Recognition of a bacterial Hpt domain by a helical minibinder

A surface that mixes oily and polar groups poses a problem for any partner: covering the first releases water, while covering the second takes away water that must be compensated for. The target here, a bacterial Hpt domain-containing protein, presents such a surface, with leucines and a methionine lying near arginine, lysine and asparagine on a largely helical site. The binder is a minibinder of 91 residues. All structures and effects on binding described here come from computational prediction, not from experiment.

Target sequence: MTIDNLKAYGADTDTGLSRCVGNEALYLKLVKMMIEDKNFALLENAIIEGDLNSAFEIAHALKGTTGNLALTPLYDEICEIVEPLRRREDHYDYSSQYQMILTQLHRLSEFAGL

Starting binder sequence: SSELLDRIIELGEEVAETGDEGIYEELIEELRELRKKFVEREGGQKTANLIDDVLNLVKILEDEGELKGAAKFIVDVVEKKIVVAEIEYNR

Structure prediction before any mutation:
């Protein structure tokens, strides 16, 4: 995993590195830990069970993490699921939006060499 | 102020050595108090936002039990960014 690979993915690495006070090794470590975050699987489970309260809490946490690391393509897809979850919308297609999140997570993992 | 900054550095250095969870919780509480002081102060919002960024990033390390690394990062930010900003503000 390199800063240039994350830039190619579409991450705002200048912002992410600035938040880590220029510590490149820490930034790359945090990105790896976020890619491996069990909350992505827990979000899917909450959606399958129809537990919109848990799904909102989990998605909101992922939004915070991905936003702070400036992982923009993944962050944007998470934002799309957070808003209908915030309102507990019953008719929203959460499974489709979760697949969009997974697409960006898999892209990020491939660019990161994981 | 400077007493709170000194206490945060002291607690952070202790956690960096020991990994003590109780001291880490105290460190986080003191960091939240520091944030509150900057929110209430004119011109303090940029520093309050920096503290928010730190609090959010260390959650990743906390979830993996890496309290020593989280404390080292907190001390590094406080010493390099917040102490310097505080000195310049008080001139």
């Amino acid at each position: 995993m390199t800063i240039d690979n994350l830039k190619a993915y579409g991450a705002d690495t200048d912002t992410g590195l600035s938040r880590c006070v220029g510590n490149e090794a820490l930034y790359l470590k945090l990105v790896k830990m976020m890619i491996e975050d069990k909350n992505f699987a827990l979000l899917e489970n909450a959606i399958i069970e129809g537990d919109l309260n848990s799904a909102f809490e989990i998605a909101h946490a992922l939004k915070g993490t991905t936003g702070n690391l400036a992982l923009t393509p993944l962050y944007d897809e998470i934002c799309e699921i957070v808003e209908p979850l915030r309102r507990r919308e019953d008719h929203y297609d959460y499974s489709s939006q979760y697949q969009m999140i997974l697409t960006q997570l898999h892209r990020l993992s491939e660019f990161a060499g994981l | 102020s400077s007493e709170l900054l000194d206490r945060i550095i002291e607690l952070g250095e202790e956690v960096a050595e020991t990994g003590d969870e109780g001291i880490y919780e105290e460190l986080i509480e003191e960091l939240r108090e520091l944030r509150k002081k900057f929110v209430e102060r004119e011109g303090g919002q940029k520093t309050a936002n920096l503290i928010d960024d730190v609090l959010n990033l260390v959650k990743i390390l906390e979830d993996e039990g890496e309290l020593k690394g989280a404390a080292k990062f907190i001390v590094d930010v406080v010493e390099k960014k917040i102490v310097v900003a505080e000195i310049e503000y008080n001139r």

The starting binder meets the target through D53, L57, I60, L61 and E64 on helix 3, E66 in the following loop, and F73, V77 and K80 on helix 4. Each mutant makes one replacement in the running best, initially this starting binder, and the replacement is kept only if predicted binding improves.

The first replacement, E66→S, alters a loop glutamate that forms a salt bridge with target K29. With serine introduced, the predicted affinity falls sharply, and the binder can no longer be placed on the target with confidence. Serine is short and neutral, so the loss of the charge pair is the likely cause.

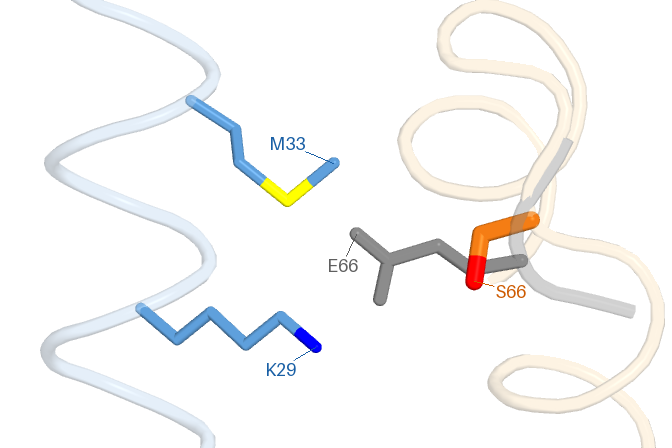
Binder E66→S beside target K29 and M33, with the old side chain in gray, the new one in orange and target residues in blue. These views use one predicted model apiece and draw its polar contacts as dashes; the text goes by what most predictions agree on, which may be fewer bonds.

On helix 3, D53→N exchanges an acid for its amide where the aspartate lies against target R19 and forms a salt bridge with it. This mutant is expected to bind more avidly than the running best, and takes its place. Asparagine still rests on R19 without the ionic pairing. Perhaps that salt bridge does not repay the cost of partly removing a carboxylate from water.

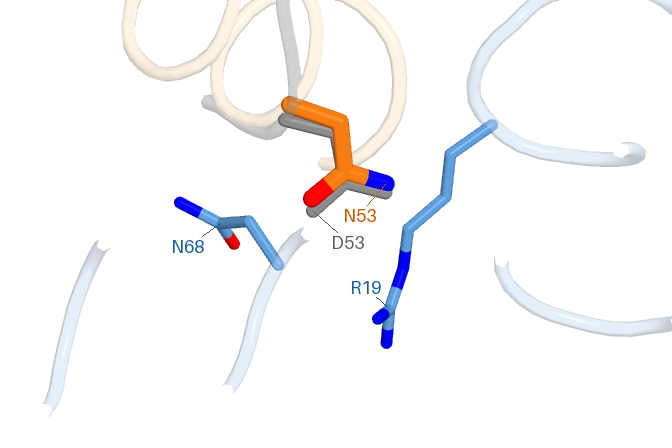
Binder D53→N with target R19 and N68.

I60→V shortens a helix 3 isoleucine that fits against target L30, M33 and T65. Computationally, the binder carrying valine compares very unfavorably with the running best. No reliable bound arrangement emerges. Since valine keeps both the branching and the nonpolar character, the reach of isoleucine's extra carbon probably matters.

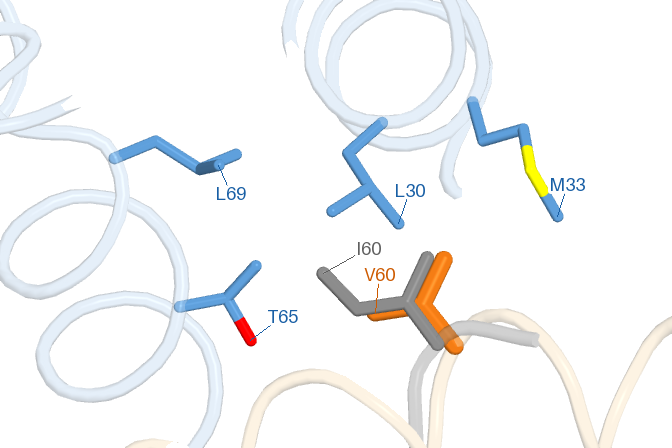
Binder I60→V with target L30, M33, T65 and L69.

Near the end of helix 3, E64→N replaces a glutamate that leans on target M33. The replacement is predicted to make the binder more potent, and it is carried forward. Asparagine keeps the M33 contact, while binder L61 gains contact with target L26, binder E66 with M33, and binder F73 with V21. A shorter, uncharged residue beside the methionine may let its neighbors settle closer.

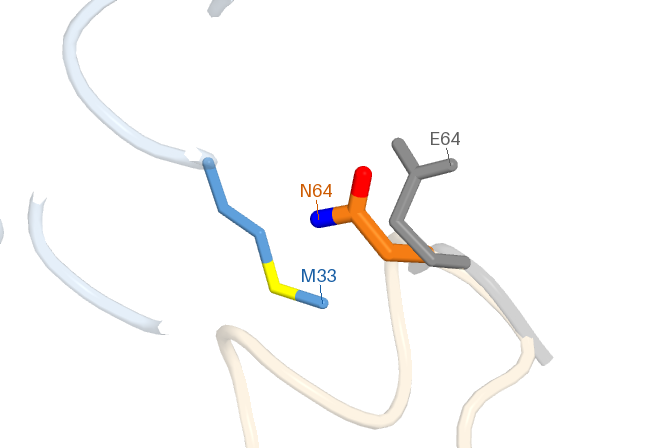
Binder E64→N next to target M33.

N56→T changes a helix 3 asparagine that touches target N68. With threonine in place, the computed affinity rises, giving a new running best. Threonine meets target G64 and T65 as well as N68, although some nearby contacts lapse, including that of binder F73 with target V21. Its compact branch plausibly fills the space beside the target glycine, which has no side chain.

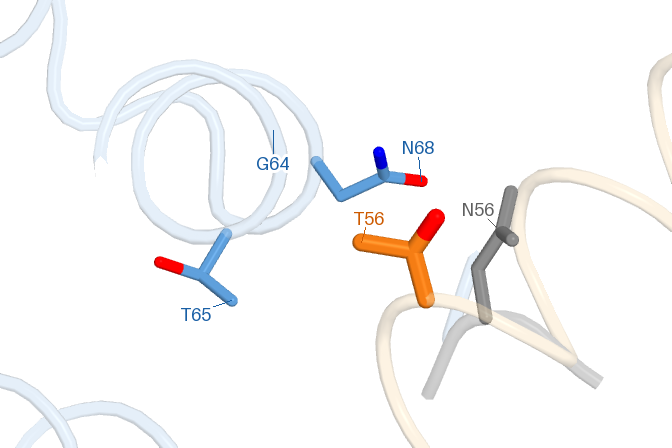
Binder N56→T with target G64, T65 and N68.

I60→S puts a small hydroxyl side chain where isoleucine spans target L30, M33 and T65. The mutant is expected to bind far less avidly than the running best. Serine reaches only M33, and binder E66 loses its own contact with that methionine. As with valine, the likely fault is too little hydrocarbon to cover the patch.

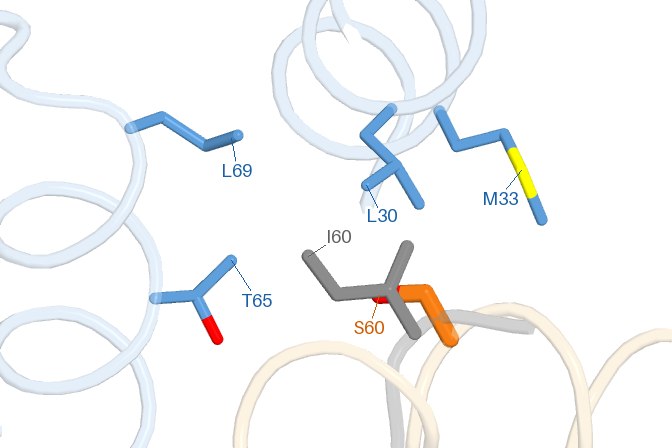
Binder I60→S among target L30, M33, T65 and L69.

N53→Q lengthens the helix 3 amide that now rests on target N68. In the computation, this binder performs comparably to the running best, so asparagine stays. Glutamine touches both R19 and N68 of the target and hydrogen-bonds to R19, while binder K81 gains a hydrogen bond to the backbone of target S18. The added contacts bring no clear benefit, possibly because they only replace bonds to water.

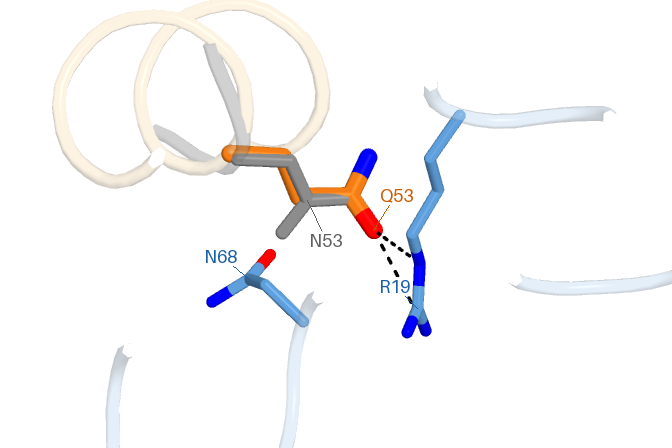
Binder N53→Q near target R19 and N68.

In the middle of helix 3, L57→Q substitutes an amide for a leucine seated against target L30, N68 and L69. The replacement is predicted to leave the binder less potent. Glutamine hydrogen-bonds to target N68 and the backbone of R19, and keeps L30 but not L69. Binder N53 also shifts, touching R19 and hydrogen-bonding to N68. These polar bonds apparently fail to make up for the leucine's nonpolar fit.

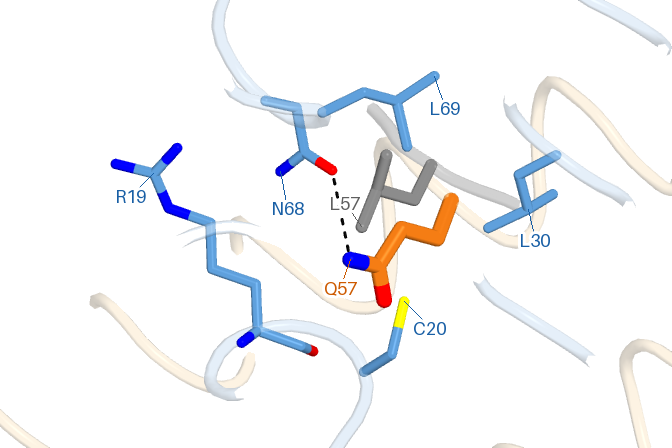
Binder L57→Q with target R19, C20, L30, N68 and L69.

E66→V places a branched hydrocarbon in the loop, where glutamate now both pairs with target K29 and lies against M33. With this change, the modelled affinity falls. Valine only grazes the two residues, which suggests that it lacks the length to exploit the methionine as well as the charge to attract the lysine.

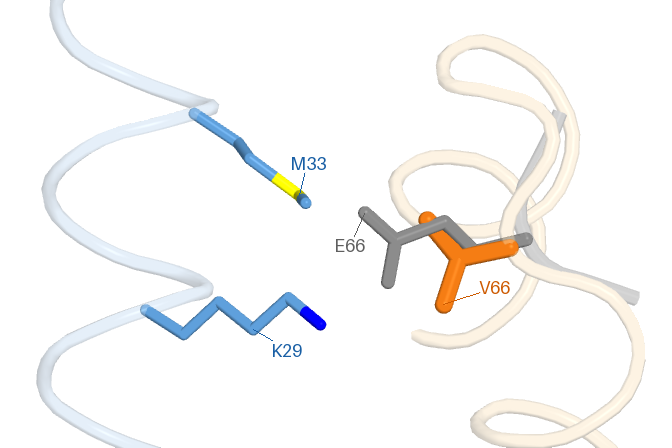
Binder E66→V with target K29 and M33.

L57→A trims to a methyl group the leucine that contacts target L30, N68 and L69. Binding is expected to be much weaker than for the running best. Alanine merely brushes target R19, C20, L26 and L30. Binder L50 and N53 pick up contacts along the target stretch from S18 to V21, but binder T56 parts from target T65, and binder I60 from M33. The leucine thus seems to help seat the whole helix.

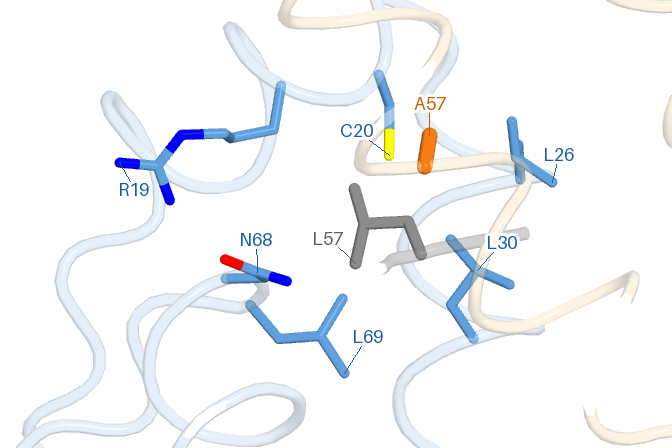
Binder L57→A amid target R19, C20, L26, L30, N68 and L69.

E66→W brings a large aromatic ring to the loop position that engages target K29 and M33. Computationally, this binder fares far worse than the running best. Tryptophan lies against K29, but the salt bridge and the M33 contact are gone. Touching the lysine appears to be no substitute for complementing its charge.

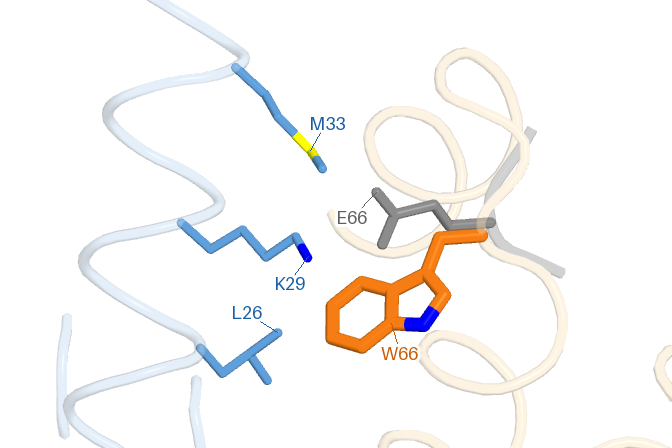
Binder E66→W with target L26, K29 and M33.

E66→G removes altogether the side chain that meets target K29 and M33. By prediction, it renders the binder much less potent. Glycine makes no lasting contact with the target and may also loosen the loop. What it shares with serine, valine and tryptophan is the missing carboxylate, the simplest explanation for all these losses.

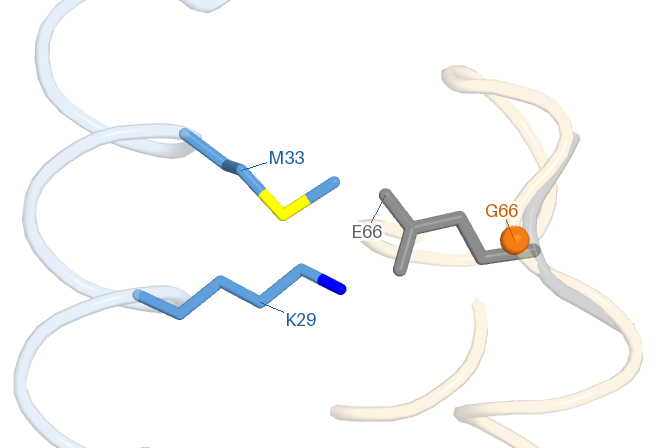
Binder E66→G beside target K29 and M33.

Back on helix 3, L61→T replaces a leucine that covers target L26, L30 and M33. With threonine introduced, the predicted affinity drops steeply, and no trustworthy complex is obtained. Threonine is shorter, more polar and less at home in a helix, any of which could hurt opposite such a nonpolar surface.

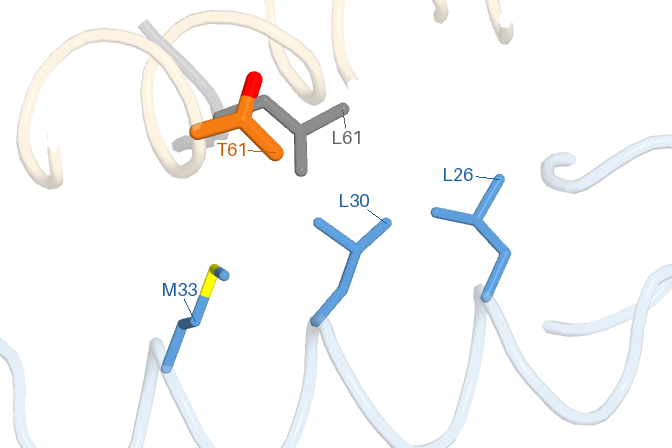
Binder L61→T with target L26, L30 and M33.

On helix 4, F73→L exchanges a ring that contacts target R19, C20 and L26 for a smaller aliphatic group. The mutant is expected to bind more avidly, and becomes the running best. Leucine retains C20 and L26 and gives up R19. Meanwhile binder D76 reaches target V21, and binder K81 hydrogen-bonds to the backbone of target S18. Leucine's shape may allow the rest of helix 4 a closer approach.

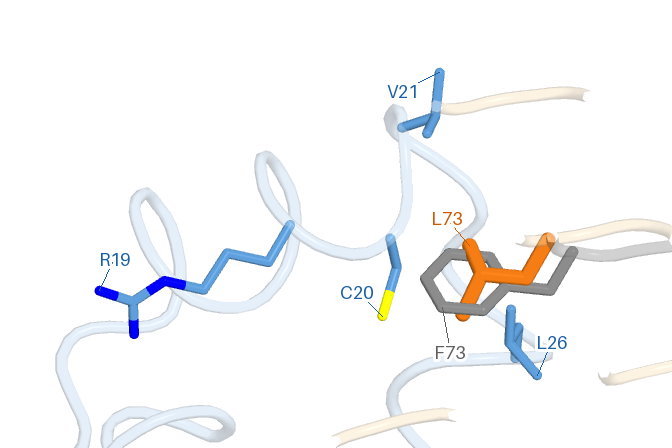
Binder F73→L with target R19, C20, V21 and L26.

L57→E introduces a charge where leucine now sits among target R19, L30, N68 and L69. The computed binding is far poorer than that of the running best, and the binder's position becomes uncertain. Despite the nearby arginine, burying a carboxylate against target leucines is probably too costly, in keeping with the milder loss for neutral glutamine.

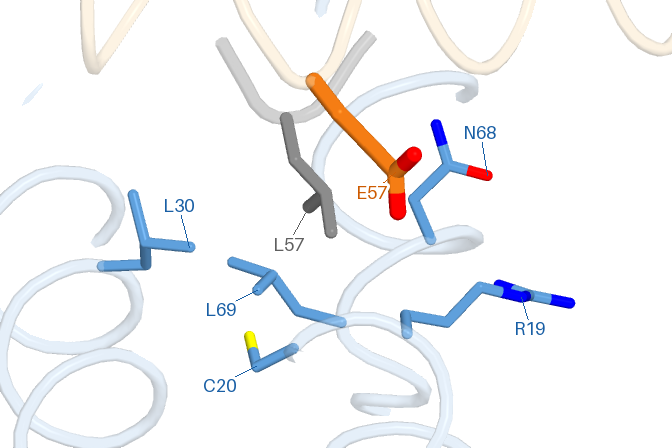
Binder L57→E among target R19, C20, L30, N68 and L69.

K81→Y replaces the helix 4 lysine that hydrogen-bonds to both the backbone and the side chain of target S18. The replacement is predicted to reduce potency greatly. Yet tyrosine makes the same kinds of hydrogen bond and also presses against S18, so the contacts do not explain the result. Lysine's charge or flexibility may contribute.

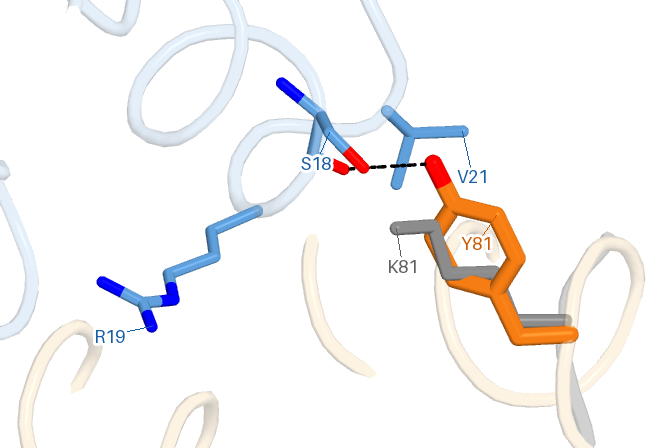
Binder K81→Y with target S18, R19 and V21.

I60→N sets an amide in place of the isoleucine that contacts target L30, M33 and T65. With asparagine there, the modelled affinity falls a long way. Only its M33 contact survives, while binder T56 loses target T65 and binder L61 loses target L26. A shorter, polar group seems to fit poorly and to unsettle its neighbors too.

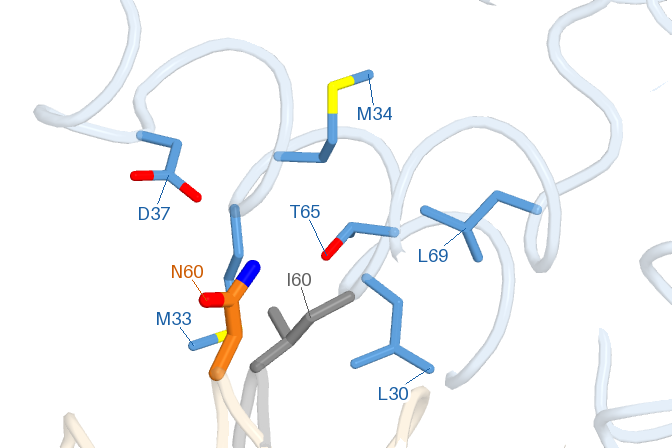
Binder I60→N with target L30, M33, M34, D37, T65 and L69.

L73→I swaps the helix 4 leucine lying on target C20 and L26 for its isomer. This mutant is expected to bind far less avidly than the running best. It yields no dependable bound structure from which to read contacts. Size is unchanged, so the likely cause is branching next to the backbone, which could spoil the fit within the binder or against the target.

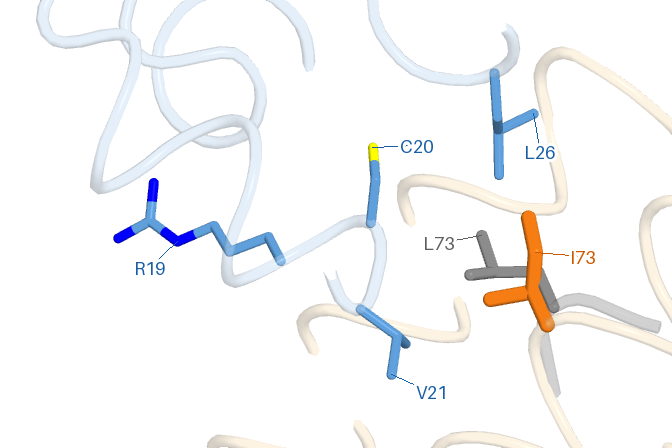
Binder L73→I near target R19, C20, V21 and L26.

The best design overall carries D53→N, N56→T, E64→N and F73→L. It is predicted to bind far better than the starting binder, and its interface is modelled with confidence.

Final binder sequence: SSELLDRIIELGEEVAETGDEGIYEELIEELRELRKKFVEREGGQKTANLIDNVLTLVKILEDNGELKGAAKLIVDVVEKKIVVAEIEYNR

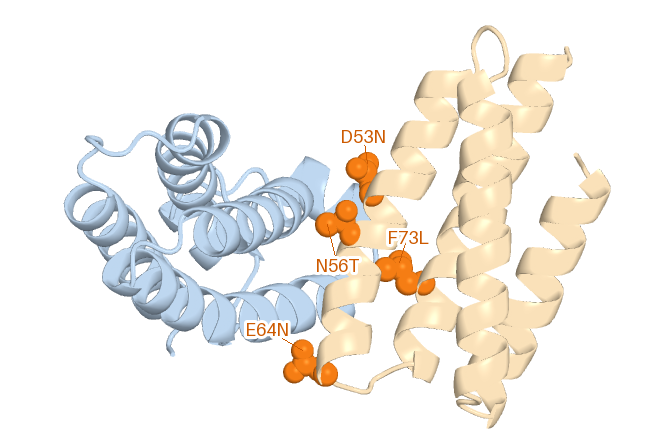
The whole final complex, with the target in pale blue, the binder in pale orange and side chains that differ from the start as orange spheres.

For this target, the predictions favor a nonpolar ridge of binder L57, I60 and L61 laid across target L26, L30, M33, T65 and L69. Shorter or polar side chains on this ridge are best avoided, even when they add hydrogen bonds. Around it, compact neutral residues are preferred: asparagine at binder position 53 beside target R19 and N68, threonine at 56 against target G64, T65 and N68, and asparagine at 64 beside target M33. Glutamine serves about equally at 53.

Charge has to be judged site by site. The salt bridge to target R19 appears dispensable, whereas glutamate at binder position 66, facing target K29, outperforms every neutral alternative tried. On helix 4, the predictions favor lysine over tyrosine at 81, next to target S18, and leucine at 73 against target C20 and L26, where phenylalanine does less well and isoleucine much worse.